The target is nicotinate-nucleotide adenylyltransferase from Cyanophyceae: MTKIALFGTSADPPTVGHQSIIEWLTGLYDYVAVWASDNPFKQHQSILSERQRMLALLVQDSQQRHQQVGLRPELSHSKTLFTVQQAQQLWPQAELTLVVGSDVVTTLPHWYGVETLFQQVQLLILHRPDAQLDPNALIALQRLGAQFAIANFQGPPVSSSHYRHTGDINDVPPAIAAYIQQHHLYSWNVPHPHLDESPQPLLLTTPPQP

The starting design is a 64-residue minibinder: MSKKKVLELMEGFSKEDWKEVQKIAKEAGPGILPPTEIILKVMAKKEGISLEEAIEKLKKEEKQ

Computed backbone of the complex, before any changes:
């Protein structure tokens, strides 16, 4: 049976961390479908079309080494259940695995249509060294009938949020850094004589529900 | 292995048991960790038996 990984990400911007995850998944699955997520509860700094273009650059680079990776913007839905239902239409004979970060495990049991979702996909939970596994969330996943596994994944210590605050050019692949510069994305990363007076975005303390 | 049996083990775990789950997950090398394996490792440690003995014990309980 064909095994397909479904990997949606905000990609705001895509980082070397996303690149590492995607390339690691190509060793485990026959195909890796990637899209920029459309989560209405998350404050994106770049609009969806810019995030999709940057993610296209990242996927194109990965395709130089791994032909089984594709950008699938048609999977970009505000509800993950709709994403999975569309993936089932695209690949009706495939075993589908939804790939998620450990940072959403607490909210995952409360996602829209979650029991139906768990009947339609397996879950792969990417475990970061600094994240805790919430016992109540894991129990809820097991009780709701999720078929899940925890993946120990050691990638570069980067995040889109860290990049948006620091502008560290090493956090993003070169093609994406060039795109960001050419399109004036993430204004905090533009050199200033006096960066100490830059406004700081409000920190979001509650994860959004997809 | 029965998903119901694994759930029963998880619901019976103390805070110390969940700390051991976290430790096993953190100390494991790169790769995929099935939740059943982690839960069984914690059970085996609590009971002072091997992982193989824990698996066999649960297989016997599922037949009953």
């Amino acid at each position: 049976m064909t095994k397909i990984a479904l990997f949606g990400t905000s990609a705001d911007p895509p980082t070397v961390g996303h690149q590492s995850i995607i390339e690691w998944l190509t060793g485990l699955y026959d195909y890796v479908a990637v899209w920029a997520s459309d989560n209405p509860f998350k404050q994106h700094q770049s609009i969806l079309s810019e995030r999709q273009r940057m993610l296209a650059l990242l996927v194109q680079d990965s395709q130089q080494r791994h032909q089984q990776v594709g950008l699938r913007p048609e999977l970009s839905h505000s509800k993950t259940l709709f994403t999975v239902q569309q993936a089932q239409q695209l690949w009706p004979q495939a075993e589908l695995t939804l790939v998620v970060g450990s940072d959403v495990v607490t909210t995952l049991p409360h996602w829209y249509g979650v029991e139906t979702l768990f009947q339609q996909v397996q879950l792969l939970i990417l475990h970061r060294p600094d994240a805790q596994l919430d016992p109540n969330a894991l129990i809820a996943l097991q009780r709701l009938g999720a078929q899940f596994a925890i993946a120990n994944f050691q990638g570069p210590p980067v995040s889109s949020s860290h990049y948006r605050h620091t502008g560290d050019i090493n956090d993003v692949p070169p093609a994406i850094a060039a795109y960001i510069q050419q399109h004036h994305l993430y204004s905090w990363n533009v050199p200033h004589p006096h960066l100490d007076e830059s406004p700081q975005p409000l920190l979001l303390t509650t994860p959004p529900q997809p | 292995m029965s998903k119901k049996k694994v759930l029963e083990l998880m619901e019976g775990f103390s805070k110390e048991d969940w700390k051991e789950v976290q430790k096993i997950a953190k100390e494991a090398g790169p790769g995929i960790l099935p939740p059943t394996e982690i839960i069984l490792k914690v059970m085996a440690k609590k009971e002072g038996i091997s992982l193989e003995e824990a698996i066999e014990k649960l297989k016997k309980e599922e037949k009953q």

The site on the target comprises a helix bearing Pro135, Leu138, Ile139, Gln142 and Arg143, the loop before it, and an exposed strand running through Phe148 to Asn152. The binder lays its first two helices against the helix and loop, and pairs a short strand of its own with the target's strand. All structures and outcomes described here come from computation, and none has been measured.

The first variant is Leu7Ala + Ala25Val. Leu7, in the binder's first helix, rests against the target's Gln142 and Arg143, while the backbone of Ala25, in the second helix, hydrogen-bonds to the target's Asn152. Predicted association is strongly disfavored relative to the incumbent, which is the best design so far and at this point the starting one. Ala7 reaches only Gln142. Val25 keeps the backbone bond and adds contact with the target's Leu133, and the binder's Val6 settles against Gln142. The shorter side chain at position 7 may be responsible, but the paired edits cannot be separated.

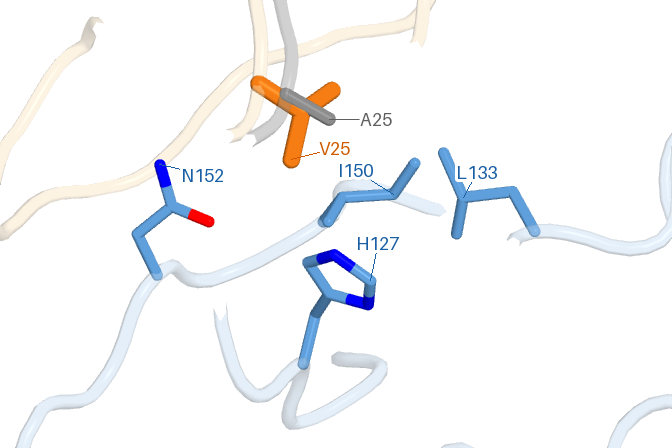
Ala25Val near the target's His127, Leu133, Ile150 and Asn152, with the old side chain in gray, the new one in orange and target residues in blue. Here and below, any dashes link polar atoms that lie close in one sampled model; the description keeps to bonds found in a majority of the models.

Leu33Met alters the binder's strand, where leucine both pairs its backbone with the target's Ile150 and packs against it. Predicted affinity is essentially unchanged, and the incumbent stays. Methionine preserves these interactions and also reaches Asn152. The backbone pairing, which either residue can supply, probably matters more than the extra reach.

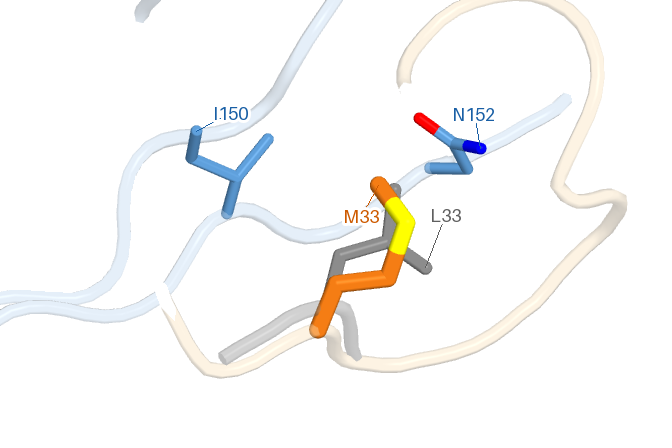
Leu33Met beside the target's Ile150 and Asn152.

Lys3Arg + Val6Ile changes the first helix. The backbone of Lys3 hydrogen-bonds to the target's Gln142, which Val6 only grazes. The modelled effect is to strengthen binding, and this variant becomes the incumbent. Arg3 keeps the backbone bond, while its side chain hydrogen-bonds to the backbone of the target's Gln142 and Ala146 and lies against Gly145. Ile6 remains marginal. Arginine's guanidinium group suits the exposed carbonyls at the end of a helix, a plausible source of the gain, although neither edit is tested alone.

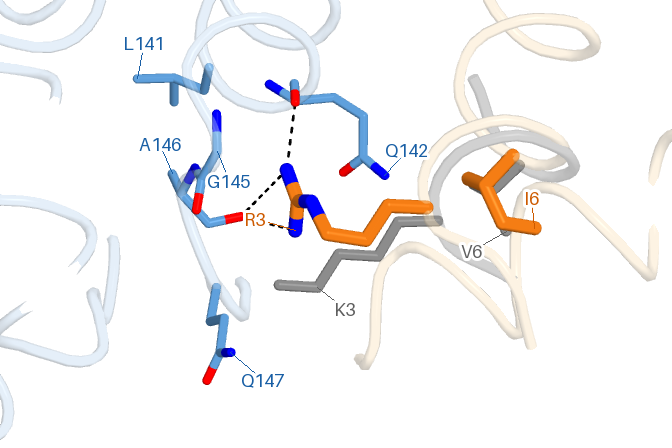
Lys3Arg + Val6Ile with the target's Leu141, Gln142, Gly145, Ala146 and Gln147.

Leu7His + Ala28Gln replaces the leucine that lies on the target's Gln142 and Arg143, along with a loop alanine that scarcely meets Asn152. With these edits, the binder is predicted to fall far short of the incumbent. No reliable pose emerges, so there are no new contacts to interpret. Histidine's polar ring may be a poor substitute for leucine, but Gln28 could also be at fault.

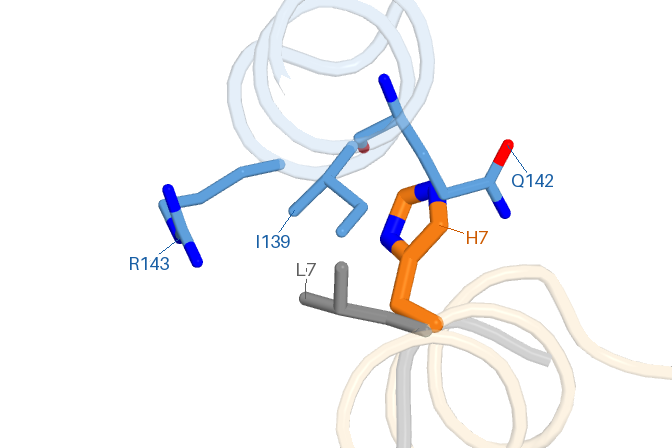
Leu7His, laid onto the earlier design's pose, near the target's Ile139, Gln142 and Arg143.

Leu7Pro changes the same leucine alone, again altering the residue that covers Gln142 and Arg143. The variant is expected to engage the target far less strongly than the incumbent does. Proline still contacts both residues, and the binder's Glu11 gains contact with the target's Ile139, but the binder's Arg3 loses its hydrogen bonds to Gln142 and its packing on Gly145. Proline lacks the amide hydrogen needed within a helix, so it probably distorts this segment and displaces Arg3.

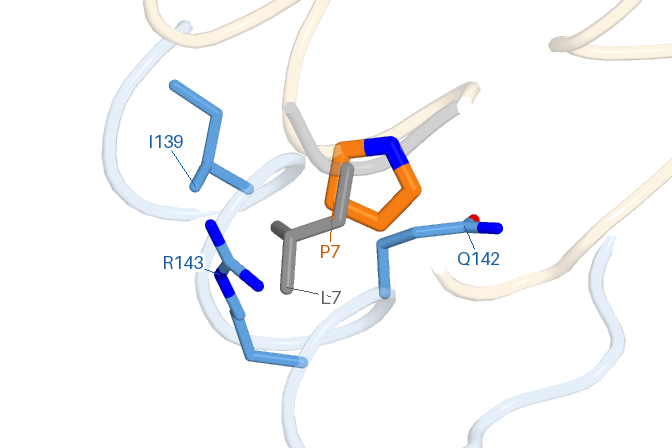
Leu7Pro facing the target's Ile139, Gln142 and Arg143.

Leu7Thr puts a small, polar residue in place of that leucine over Gln142 and Arg143. Computed association is disfavored relative to the incumbent, though the penalty is less severe. Thr7 contacts only Gln142. The binder's Glu11 now packs against Arg143, while Arg3 loses the bond from its own backbone to Gln142. Taken together, the variants suggest that position 7 needs a helix-friendly aliphatic side chain long enough to cover the nonpolar stems of both target residues. Leucine is retained.

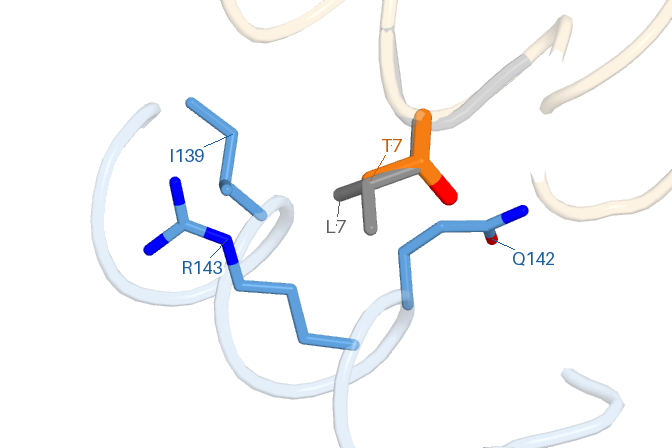
Leu7Thr facing the target's Ile139, Gln142 and Arg143.

Pro30Asn lies in the loop before the binder's strand, where proline makes only glancing contact with the target's Asn152. Predicted affinity remains about the same, and the edit is not kept. Asparagine forms a hydrogen bond to the backbone of the target's Gln154. At the edge of an interface, such a bond may do little more than replace one with water.

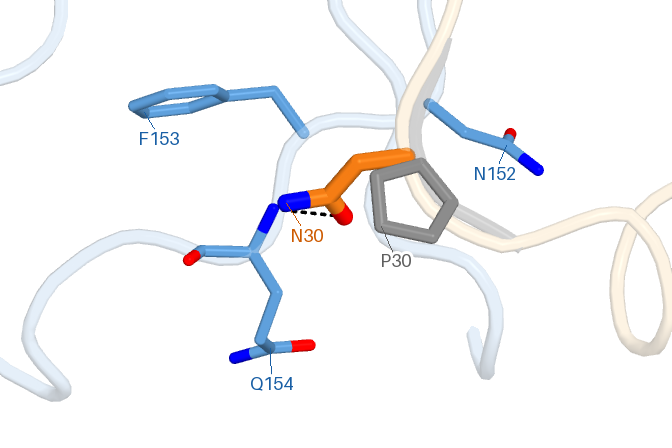
Pro30Asn near the target's Asn152, Phe153 and Gln154.

Ile32Gln changes a strand residue that nestles against the target's Trp24, Leu124 and Ala151. Its modelled effect is to weaken binding greatly, and the incumbent stands. The variant cannot be placed on the target with confidence. The likely reason is that glutamine brings a polar amide into a hydrophobic patch with few hydrogen-bond partners, and gives up a branched side chain well suited to a strand.

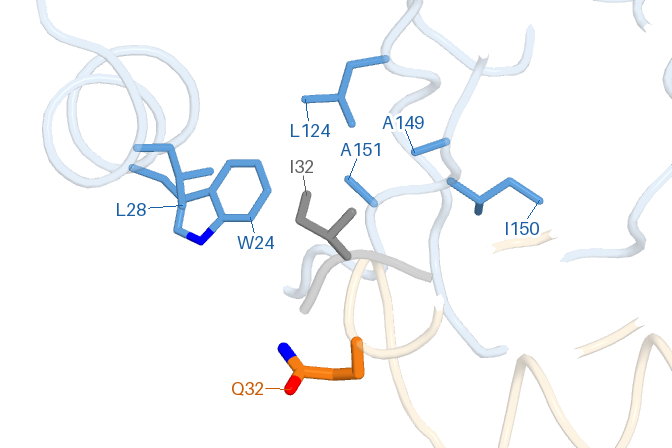
Ile32Gln, laid onto the earlier design's pose, among the target's Trp24, Leu28, Leu124, Ala149, Ile150 and Ala151.

Pro35Ile sits where the binder's strand gives way to its third helix, and where proline leans on the target's Phe148. With isoleucine in place, the binder is predicted to outbind the incumbent, and the edit is carried forward. Ile35 keeps the packing and adds a backbone-to-backbone hydrogen bond with Phe148. Elsewhere, the binder's Trp18 gains contact with the target's Leu138 and its Ile32 with the target's Leu28, although Leu33 no longer packs on Ile150. Replacing proline supplies an amide hydrogen, which probably allows the strand pairing to extend.

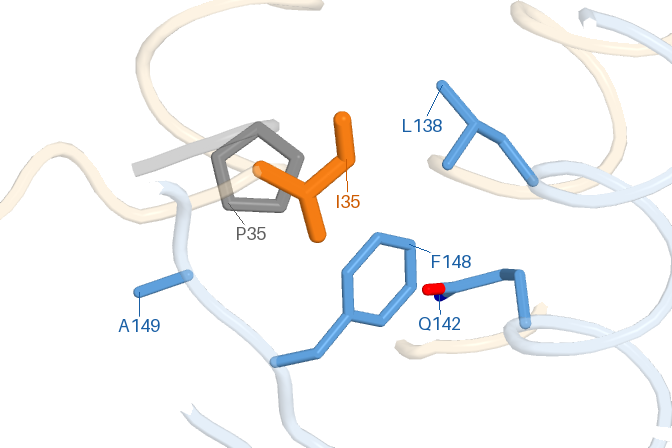
Pro35Ile with the target's Leu138, Gln142, Phe148 and Ala149.

Gln22Phe is in the second helix, where glutamine lies against the target's Gln132 and Leu133 and hydrogen-bonds to the backbone of Leu133. The variant is expected to engage the target about as strongly as the incumbent, so glutamine stays. Phenylalanine gives up the hydrogen bond and the Gln132 contact, packing instead on Leu133, Pro135 and Leu138, while the binder's Ile32 picks up the target's Trp24. Nonpolar contact seems to compensate for the lost polar interaction without exceeding it.

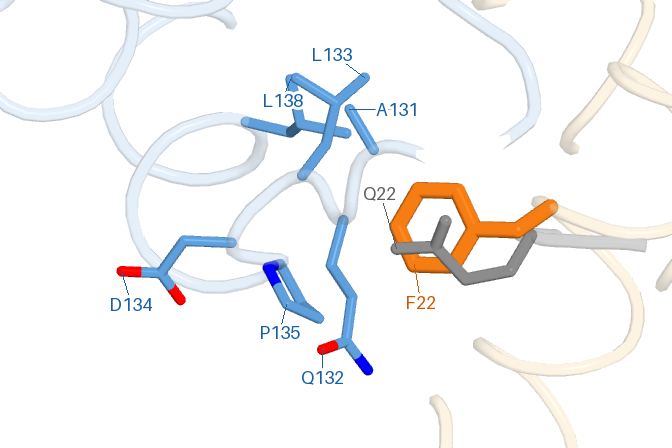
Gln22Phe beside the target's Ala131, Gln132, Leu133, Asp134, Pro135 and Leu138.

Lys19Glu + Ile38Leu edits the second and third helices. Lys19 has no persistent contact with the target, and Ile38 just brushes its Ile150. Predicted association is on par with the incumbent, and neither edit is adopted. Neither new residue contacts the target consistently, which probably explains why even a charge reversal makes so little difference.

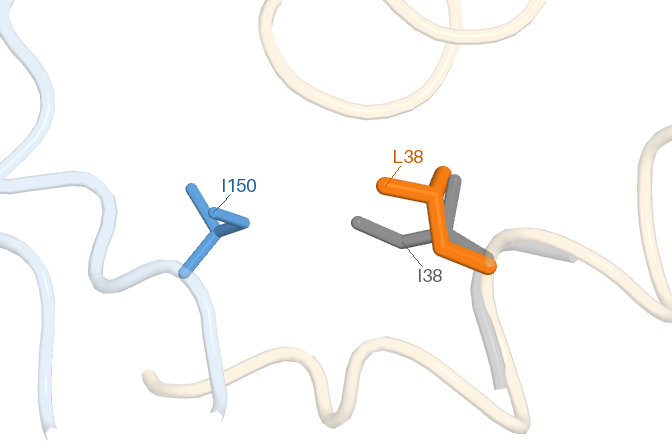
Ile38Leu near the target's Ile150.

Met10Leu + Pro34Val involves the first helix and the strand. Met10 spans the target's Leu138, Ile139 and Gln142, whereas Pro34 only skims Phe148 and Ala149. Computed affinity is sharply reduced, and the incumbent is kept. Leu10 reaches only Gln142, and Val34 lightly touches Ala149. The binder's Ile6 gains packing on Gln142, but Ile32 loses the target's Leu28 and Ile35 loses its backbone bond with Phe148. Methionine's length may be needed to reach the hydrophobic face of the target helix, or Pro34 may hold the strand in position. This variant cannot distinguish the two explanations.

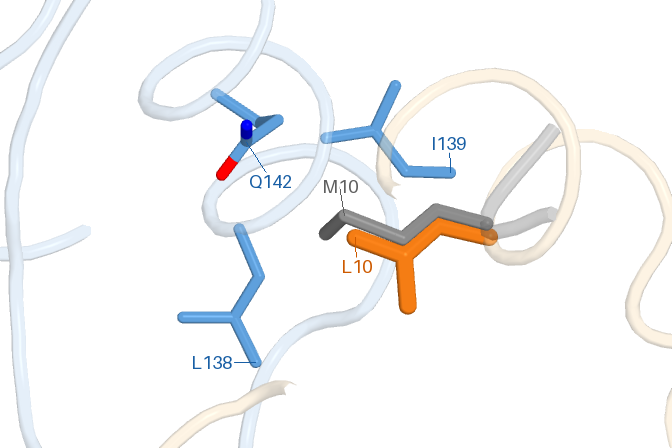
Met10Leu facing the target's Leu138, Ile139 and Gln142.

Glu8Lys reverses a charge in the first helix, at a residue with no lasting target contact. It is predicted to leave binding much as it is, and is not retained. Lysine also stays clear of the target, so the charge here probably matters little to the interface.

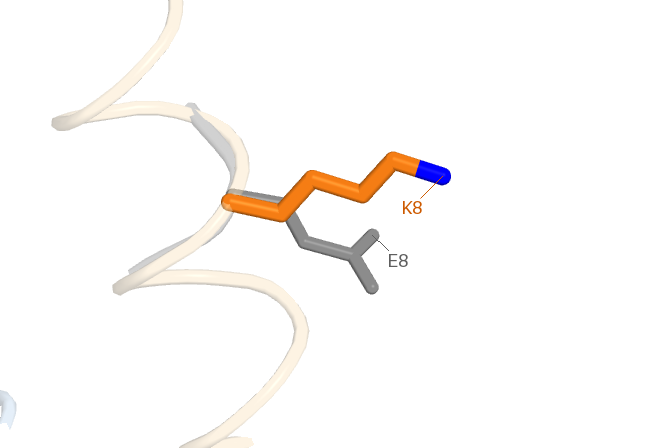
Glu8Lys, with no target residue close enough to be drawn.

Gln22Phe + Pro30Gly replaces both the glutamine that contacts the target's Gln132 and Leu133 and the loop proline at the fringe of Asn152. In the model, this binder roughly matches the incumbent, which stays. Phe22 again packs on Leu133, Pro135 and Leu138, and Gly30 grazes the target's Trp24 and Asn152. The binder's Ile32 gains Trp24, while Gly29 loses its backbone bond to Asn152. These small gains and losses appear to cancel.

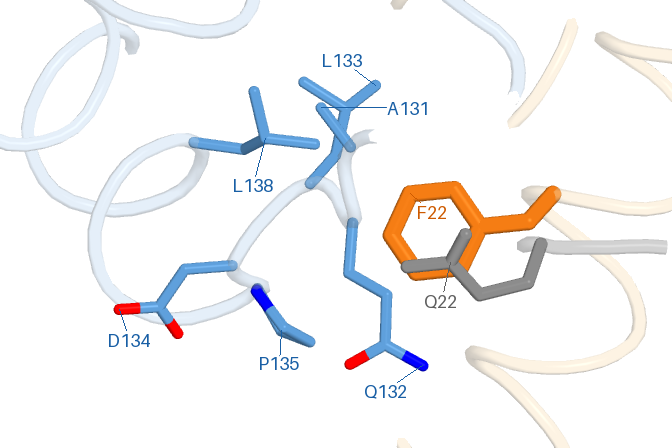
Gln22Phe with the target's Ala131, Gln132, Leu133, Asp134, Pro135 and Leu138.

Pro30Gly alone removes the proline that lightly touches Asn152. The variant is expected to engage the target about as strongly as the incumbent, and is not adopted. Glycine again grazes Trp24 and Asn152, and Gly29 again loses its bond. Ile32 trades contact with the target's Leu28 for Trp24. Since proline, asparagine and glycine all fare similarly, position 30 seems to contribute little through its side chain.

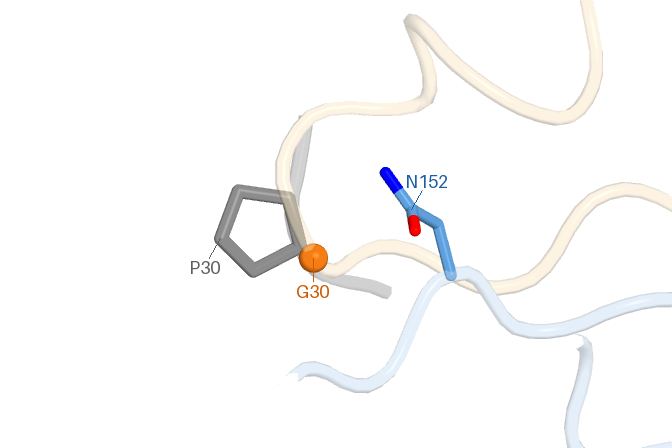
Pro30Gly beside the target's Asn152.

The best design overall carries Lys3Arg + Val6Ile + Pro35Ile. It has a confidently modelled interface and is predicted to bind far better than the starting design.

Its sequence is: MSRKKILELMEGFSKEDWKEVQKIAKEAGPGILPITEIILKVMAKKEGISLEEAIEKLKKEEKQ

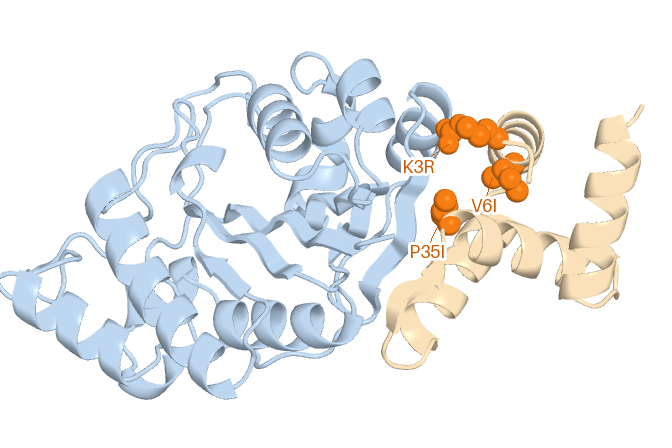
The final complex, with the target in pale blue, the binder in pale orange and the side chains that differ from the start as orange spheres.

Against the target's helix, the predictions favor leucine at binder position 7, covering Gln142 and Arg143, and arginine at position 3, reaching the backbone at the helix end, though the latter was introduced together with Ile6. Met10 and Trp18 supply large hydrophobic side chains for the surface around Leu138 and Ile139, and Glu11 forms a salt bridge with Arg143, but none of these is tested individually.

Along the target's strand, the predictions favor backbone pairing from binder residues 31, 33 and 35 to Asn152, Ile150 and Phe148. Position 32 needs a hydrophobic side chain for the patch around Leu124, and position 35 is better served by isoleucine, with its free backbone amide, than by proline. Positions 8, 19, 22, 30, 33 and 38 tolerate the substitutions tried. The changes to avoid are a short, polar or helix-breaking residue at position 7, a polar residue at position 32, and the combination Met10Leu + Pro34Val.